Scientist: The target is the auto-transporter adhesin head GIN domain-containing protein from Pedobacter.

Target sequence: MDPKSLYIMKPLAPSTKLSIYLEDRSAFDMDIQNTSKDTLILKRANHKDQIIVKGKISISVDPKIDIEILNVSRKGIKPIVRIYNHKSKVVDEVSDIK

Starting nanobody, numbered sequentially along the chain: QVQLVESGGGLVQPRGSLRLSCAASGFISRFVAISWYRQAPGKEREMVSTIYIAVGRTNYSDSVKGRFTISRDNAKNTVYLHMNSLKPEDTAVYYCNAKSPEEDPWGQGTQVTVSS

Co-folded model of the target and the binder:
Amino acid sequence: MDPKSLYIMKPLAPSTKLSIYLEDRSAFDMDIQNTSKDTLILKRANHKDQIIVKGKISISVDPKIDIEILNVSRKGIKPIVRIYNHKSKVVDEVSDIK
Amino acid sequence: QVQLVESGGGLVQPRGSLRLSCAASGFISRFVAISWYRQAPGKEREMVSTIYIAVGRTNYSDSVKGRFTISRDNAKNTVYLHMNSLKPEDTAVYYCNAKSPEEDPWGQGTQVTVSS
Repeated sequence: MDPKSLYIMKPLAPSTKLSIYLEDRSAFDMDIQNTSKDTLILKRANHKDQIIVKGKISISVDPKIDIEILNVSRKGIKPIVRIYNHKSKVVDEVSDIK
Repeated sequence: QVQLVESGGGLVQPRGSLRLSCAASGFISRFVAISWYRQAPGKEREMVSTIYIAVGRTNYSDSVKGRFTISRDNAKNTVYLHMNSLKPEDTAVYYCNAKSPEEDPWGQGTQVTVSS
């Protein structure tokens, strides 16, 4: 039985990042909606950094790949992140970019 | 479109140092990030280091952490890569790339050769 979609709506201050993975490190799908005119950066292993402008992107996340969403602007941004097709508990954490 | 020109490459002995420059033809403050990439013969291009322009934060690949430093001079619209403790495996063409919502220009590259 697949869990329902999970929404993460944590504010990201300047120079902070949101890290996301599943406890069992399995694959999942996600949508990232940037509600702001300021840019976010999507980082994931073995992928080029991707700029997220205002709007929504959808990605599939391979097993054992951690996701980081970086706010490298000078303003706070509150993205809307939807996690779905996940098989285990979502872990998310806001931390400083360093 | 903003143009990027790399310079500062050359032949250097192991454990030597070089400073690469990436000069932009326009204001670097319009970019979200400026990065150094490198490509060795027969290998894919890989990220070396990134600076996030608005906030001044930096990122490094594991292979260069502690040896390389990225920095910028906004007045000169230039980004630098300070390379120390160079190894033969650092031999590559080094490219500068800038990212914005509108454009992602690349430089033409500068060769760094570390003799064994």

Every structure and binding effect here is computed rather than measured.

What does Lys99 to Gln do in the binder's CDR3?

Colleague: It is predicted to strengthen binding greatly. Lysine only grazes target Asp49 and Ile51, whereas glutamine rests against target Lys48 and hydrogen-bonds to the Asp49 backbone. Binder Asn97 and Asp104 also engage Lys48 now, so removing a nearby positive charge probably helps. This candidate becomes the reference.

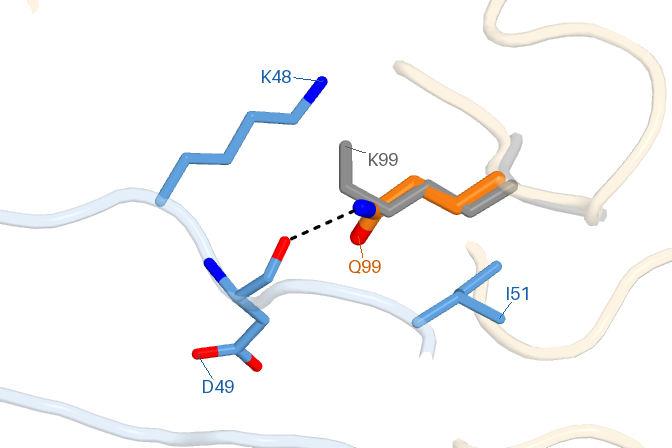
Lys99 to Gln beside target Lys48, Asp49 and Ile51, with the old side chain gray, the new one orange and target residues blue. In every panel, a dashed line is a polar contact in that particular model; the text counts only contacts that most of the models share.

Scientist: What about Tyr52 to Glu with Arg57 to Asn, in CDR2?

Colleague: That pair comes out far behind in the prediction. In the reference, Tyr52 lies against target Leu70 and Val72 and hydrogen-bonds to Asp49, while Arg57 bonds to the backbone of target Ile97 and Lys98. The candidate has no reliable pose; glutamate plausibly suits neither the hydrophobic patch nor the nearby acid.

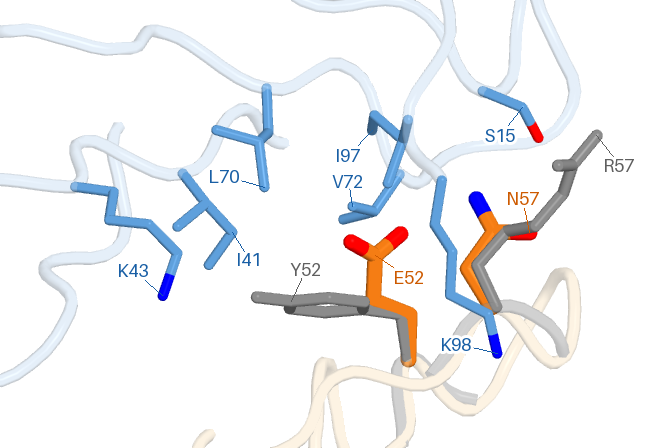
Tyr52 to Glu and Arg57 to Asn, laid onto the earlier pose near target Leu70, Val72, Ile97 and Lys98.

Scientist: And Ala54 to Asn with Gln99 to Leu?

Colleague: Predicted binding is essentially unchanged, so the reference stays. Position 54 keeps its backbone hydrogen bond to target Arg74. Leucine trades glutamine's contacts for packing against target Asp49 and Ile51, which may compensate.

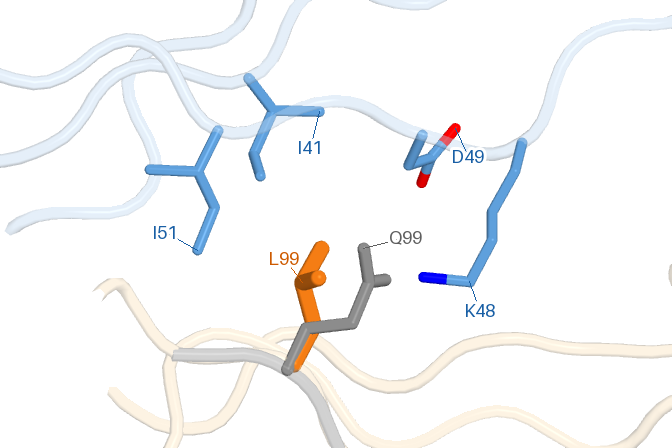
Gln99 to Leu near target Lys48, Asp49 and Ile51.

Scientist: Suppose Tyr52 to Lys accompanies Arg57 to Asn?

Colleague: This is computed to be highly unfavorable. The binder adopts a different pose, with Lys52 forming a salt bridge to target Asp2 and Asn57 finding no stable partner. Either charge at 52, paired with Asn57, seems unable to hold the original arrangement.

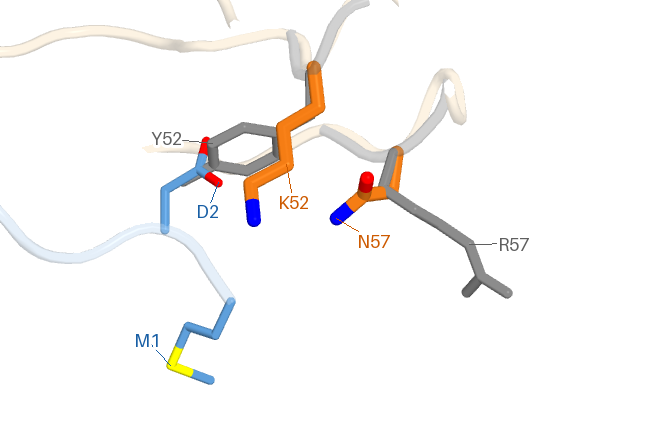
Tyr52 to Lys and Arg57 to Asn near target Met1 and Asp2, with the old binder laid onto the new pose.

Scientist: How does Gln99 to Met with Ser100 to Tyr fare?

Colleague: It is predicted to weaken binding. Methionine lies along target Asp49, Gln50 and Ile51 without glutamine's hydrogen bond, and tyrosine, like serine, only brushes Ile51. Binder Pro101 loses its hold on target Ile51 and Val53, suggesting that the added bulk shifts the loop.

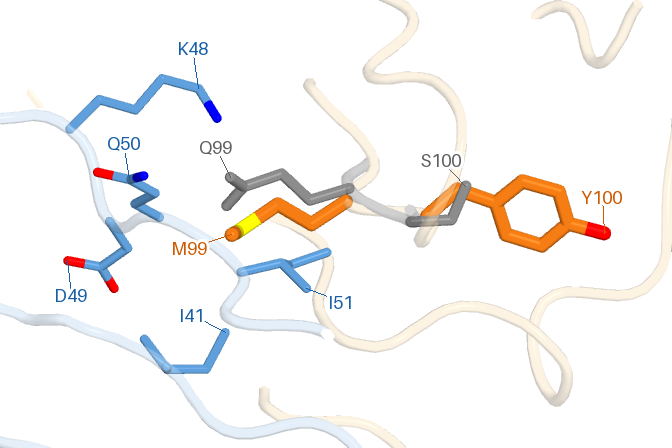
Gln99 to Met and Ser100 to Tyr near target Asp49, Gln50 and Ile51.

Scientist: What happens with Ala54 to Gly and Asn97 to Phe?

Colleague: The prediction puts them far behind, without a trustworthy pose. Phenylalanine cannot supply asparagine's hydrogen bond to target Lys48, and glycine may loosen the backbone that meets target Arg74. Either could be responsible.

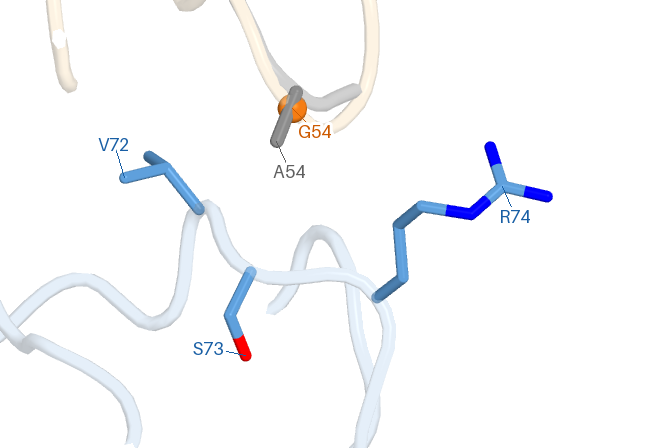
Ala54 to Gly near target Val72, Ser73 and Arg74.

Scientist: And Thr58 to Asp with Gln99 to Lys?

Colleague: Binding is predicted to weaken sharply. Threonine's hydrogen bond to target Lys98 dwindles to a faint contact, despite aspartate's complementary charge. Restoring Lys99 removes glutamine's contacts, and binder Tyr52 and Asn97 lose their hydrogen bonds too, consistent with lysine's poor showing in the starting design.

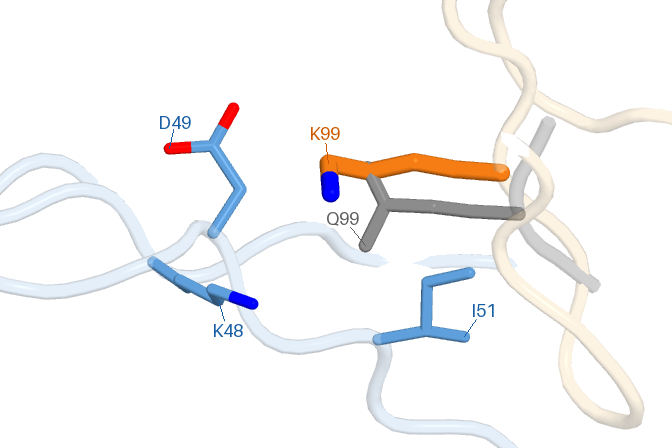
Gln99 to Lys near target Lys48, Asp49 and Ile51.

Scientist: What does Asp104 to Glu do alone, in CDR3?

Colleague: It comes out level in the prediction and is not kept. Both acids form a salt bridge with target Lys48, although binder Gln99 stops packing against that lysine. Charge appears to matter more here than length.

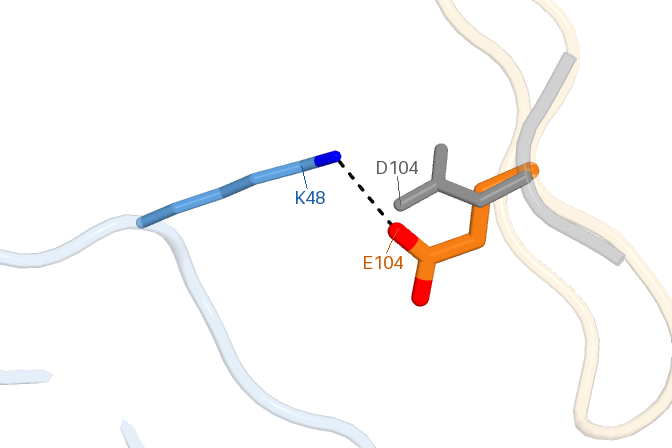
Asp104 to Glu beside target Lys48.

Scientist: How about Tyr52 to Phe with Ala54 to Val?

Colleague: The combination is computed to be unfavorable. Phenylalanine still covers target Leu70 and Val72 but lacks the hydroxyl that bonds to Asp49. Valine touches target Ser73 and Arg74 without alanine's backbone hydrogen bond, and binder Asn97 loses its bond to Lys48. Extra packing apparently cannot repay those losses.

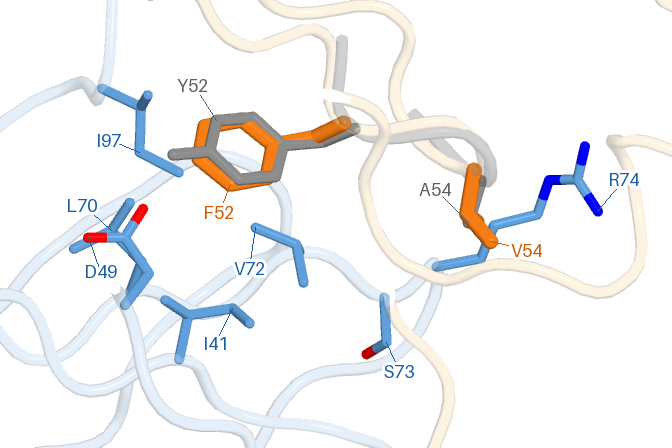
Tyr52 to Phe and Ala54 to Val near target Asp49, Leu70, Val72, Ser73 and Arg74.

Scientist: And Ala54 to Asn with Gln99 to Asp?

Colleague: That falls far behind in the prediction, and no dependable pose emerges. Asn54 is tolerated alongside Leu99, which points to the aspartate. Glutamine bonds to the backbone of target Asp49, whereas an acid might be repelled by that residue's side chain.

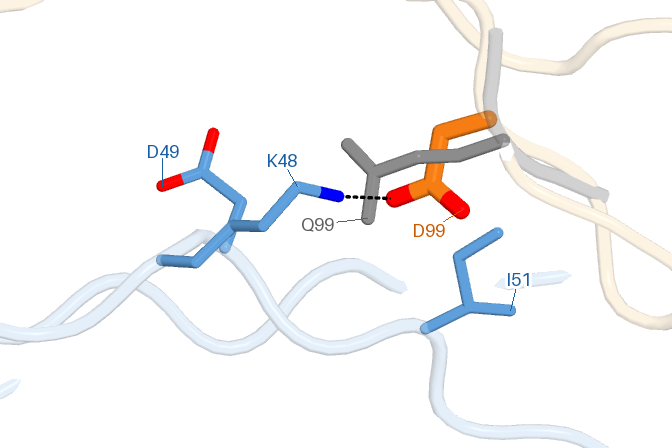
Gln99 to Asp near target Lys48, Asp49 and Ile51.

Scientist: What if Tyr52 to Phe comes with Thr58 to Val?

Colleague: Together they are predicted to weaken binding. Each replacement roughly preserves shape but removes a hydroxyl, costing the hydrogen bonds to target Asp49 and Lys98, respectively. The ring's packing survives, so those polar links probably matter, though their shares are unclear.

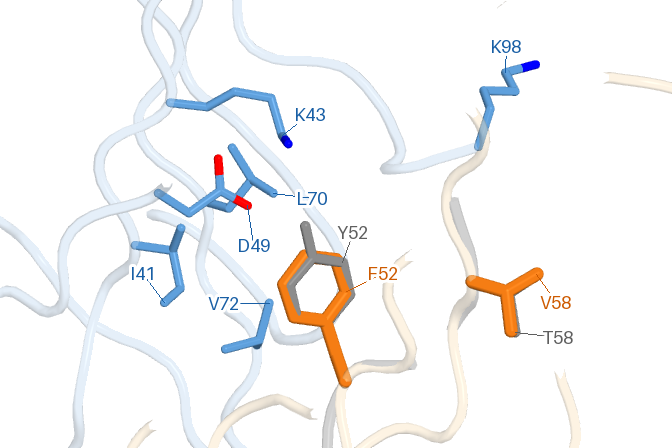
Tyr52 to Phe and Thr58 to Val near target Asp49, Leu70, Val72 and Lys98.

Scientist: What comes of Asn59 to Arg, in CDR2, with Gln99 to Phe?

Colleague: This candidate comes out behind in the prediction. Asparagine hardly reaches target Lys43; arginine packs there and against Ile97 and forms a salt bridge with Glu68, but also approaches the positive Lys17. Phenylalanine meets target Ile41, Asp49 and Ile51 while giving up glutamine's hydrogen bond. That loss or the repulsion may outweigh the gains.

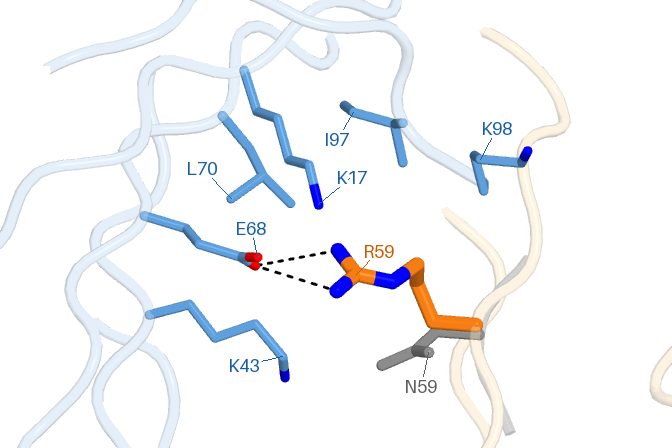
Asn59 to Arg among target Lys17, Lys43, Glu68 and Ile97.

Scientist: And Arg57 to Asn with Ser100 to Met?

Colleague: They are computed to be unfavorable. Asparagine hydrogen-bonds to target Ser15 and the Ile97 backbone but loses arginine's bond to Lys98. Methionine still only skims target Ile51, and binder Gln99 slips off Lys48. This milder setback suggests that the charges at 52 contribute much to the earlier Asn57 results.

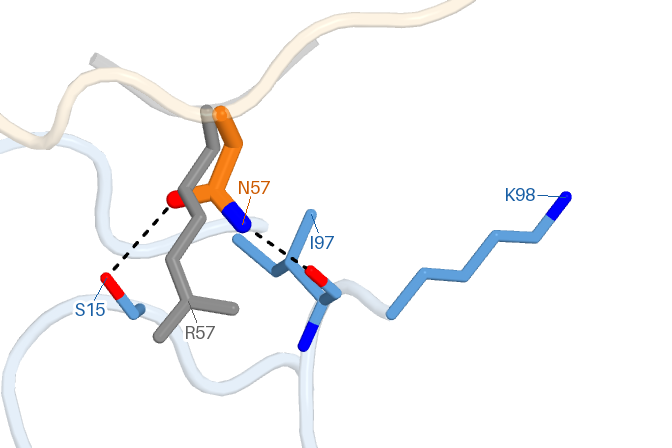
Arg57 to Asn near target Ser15, Ile97 and Lys98.

Scientist: What about Tyr52 to Phe with Ala54 to Pro?

Colleague: The pair is predicted to weaken binding severely. Phenylalanine again loses the bond to target Asp49, while adding contact with Ile41. Proline keeps the backbone bond to target Arg74 and touches Val72. These contacts don't explain so large a drop; proline may strain the loop.

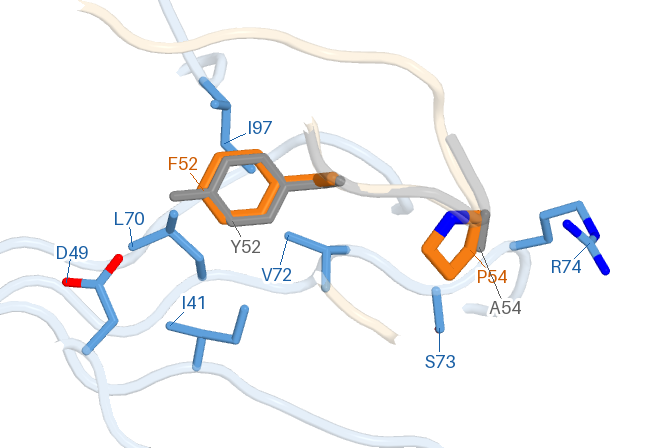
Tyr52 to Phe and Ala54 to Pro near target Ile41, Asp49, Val72 and Arg74.

Scientist: How do Arg57 to Val and Asn97 to Asp fare?

Colleague: They come out ahead in the prediction and enter the reference. Valine keeps only the packing against target Ile97, surrendering arginine's backbone bonds and Ser15 contact. Aspartate turns a hydrogen bond with target Lys48 into a salt bridge. That charge pairing is a plausible source of the gain, though neither replacement appears alone.

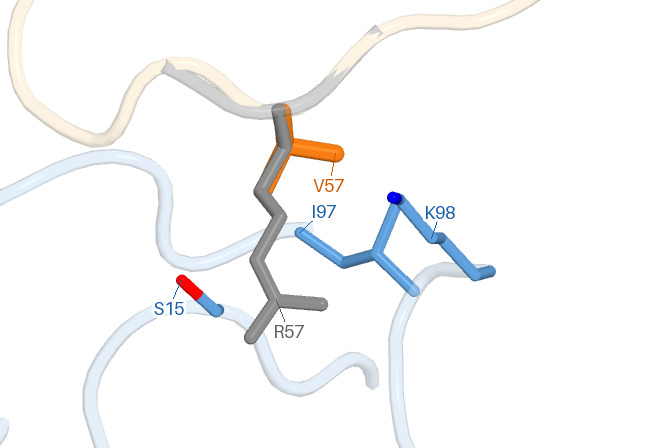
Arg57 to Val near target Ser15, Ile97 and Lys98.

Scientist: And Asp97 to Pro with Asp104 to Ile?

Colleague: That is computed to be strongly unfavorable. Both salt bridges to target Lys48 vanish, and neither new residue makes a lasting contact. Binder Tyr52 loses its bond to target Asp49, and Gln99 shifts off Lys48 and the Asp49 backbone, bonding to that side chain instead. The acids seem to anchor this whole region.

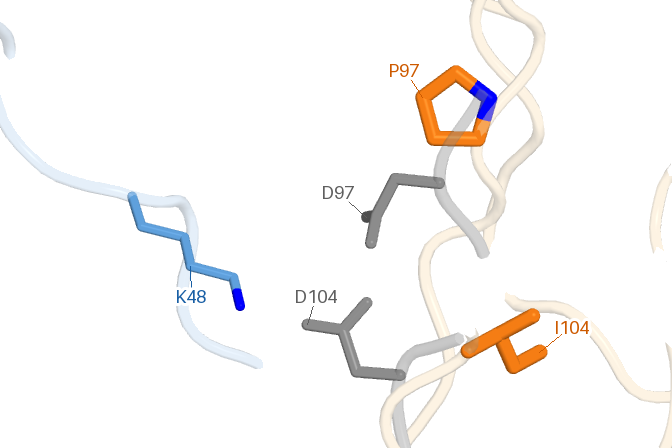
Asp97 to Pro and Asp104 to Ile beside target Lys48.

Scientist: What does Val55 to Ile do in CDR2?

Colleague: It is computed to be about neutral, so valine stays. Isoleucine extends the contact from target Val72 to Ser15 and Ser73, and binder Trp106 meets target Lys48, but the additional touching brings no clear benefit.

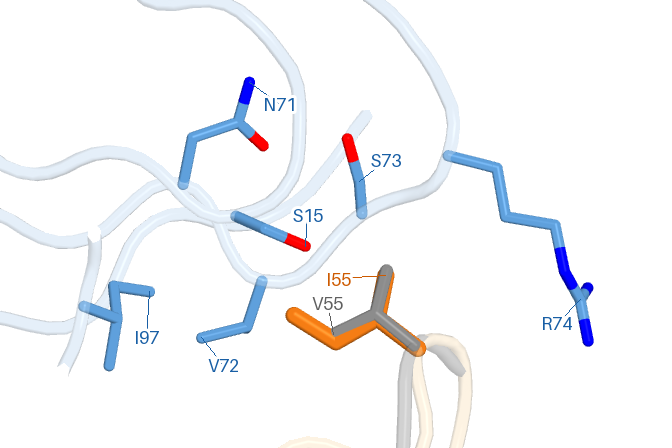
Val55 to Ile near target Ser15, Val72 and Ser73.

Scientist: And Ala33 to Leu, in CDR1, with Val57 to Lys?

Colleague: These are predicted to strengthen binding, and both are kept. Alanine has no steady target contact, whereas leucine reaches Asp49 and Ile51, apparently filling a gap. Lysine retains the packing on target Ile97 and recovers the Ser15 contact and Ile97 backbone bond that arginine made. Both could contribute.

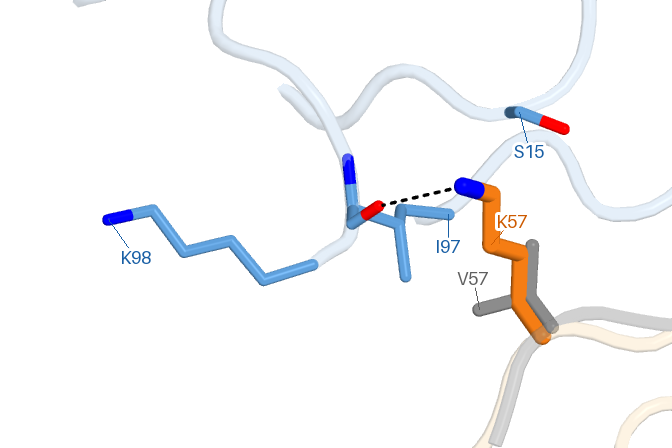
Val57 to Lys near target Ser15, Ile97 and Lys98.

Scientist: Which design is best overall?

Colleague: The one carrying Ala33 to Leu, Arg57 to Lys, Asn97 to Asp and Lys99 to Gln. It comes out far ahead of the start in the prediction, with a confidently modelled interface.

Its sequence: QVQLVESGGGLVQPRGSLRLSCAASGFISRFVLISWYRQAPGKEREMVSTIYIAVGKTNYSDSVKGRFTISRDNAKNTVYLHMNSLKPEDTAVYYCDAQSPEEDPWGQGTQVTVSS

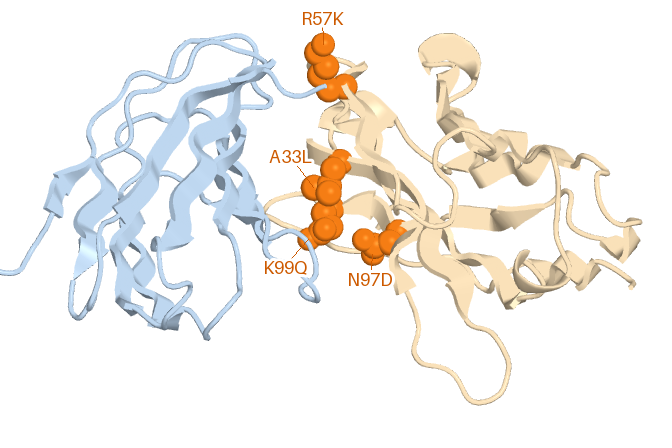
The final complex, with the target pale blue, the binder pale orange and side chains differing from the start as orange spheres.

Scientist: So what does this target want from a binder?

Colleague: The predictions favor acids at binder positions 97 and 104 around target Lys48, with a neutral residue at 99, where glutamine bonds to the Asp49 backbone. They favor tyrosine at 52, its ring against target Ile41, Leu70 and Val72 and its hydroxyl toward Asp49. Binder Val32, Leu33 and Pro101 provide nonpolar cover for target Ile51. In CDR2, the preferred design has Ala54 bonding through its backbone to target Arg74, a branched hydrophobic residue at 55 against Val72, and a long lysine at 57 reaching target Ser15 and Ile97.

They disfavor either charge at 99 and stripping the polar partners from target Lys48. On the evidence of paired replacements, they also argue against charges at 52, losing the hydroxyls at 52 and 58, glycine, valine or proline at 54, and added bulk at 100.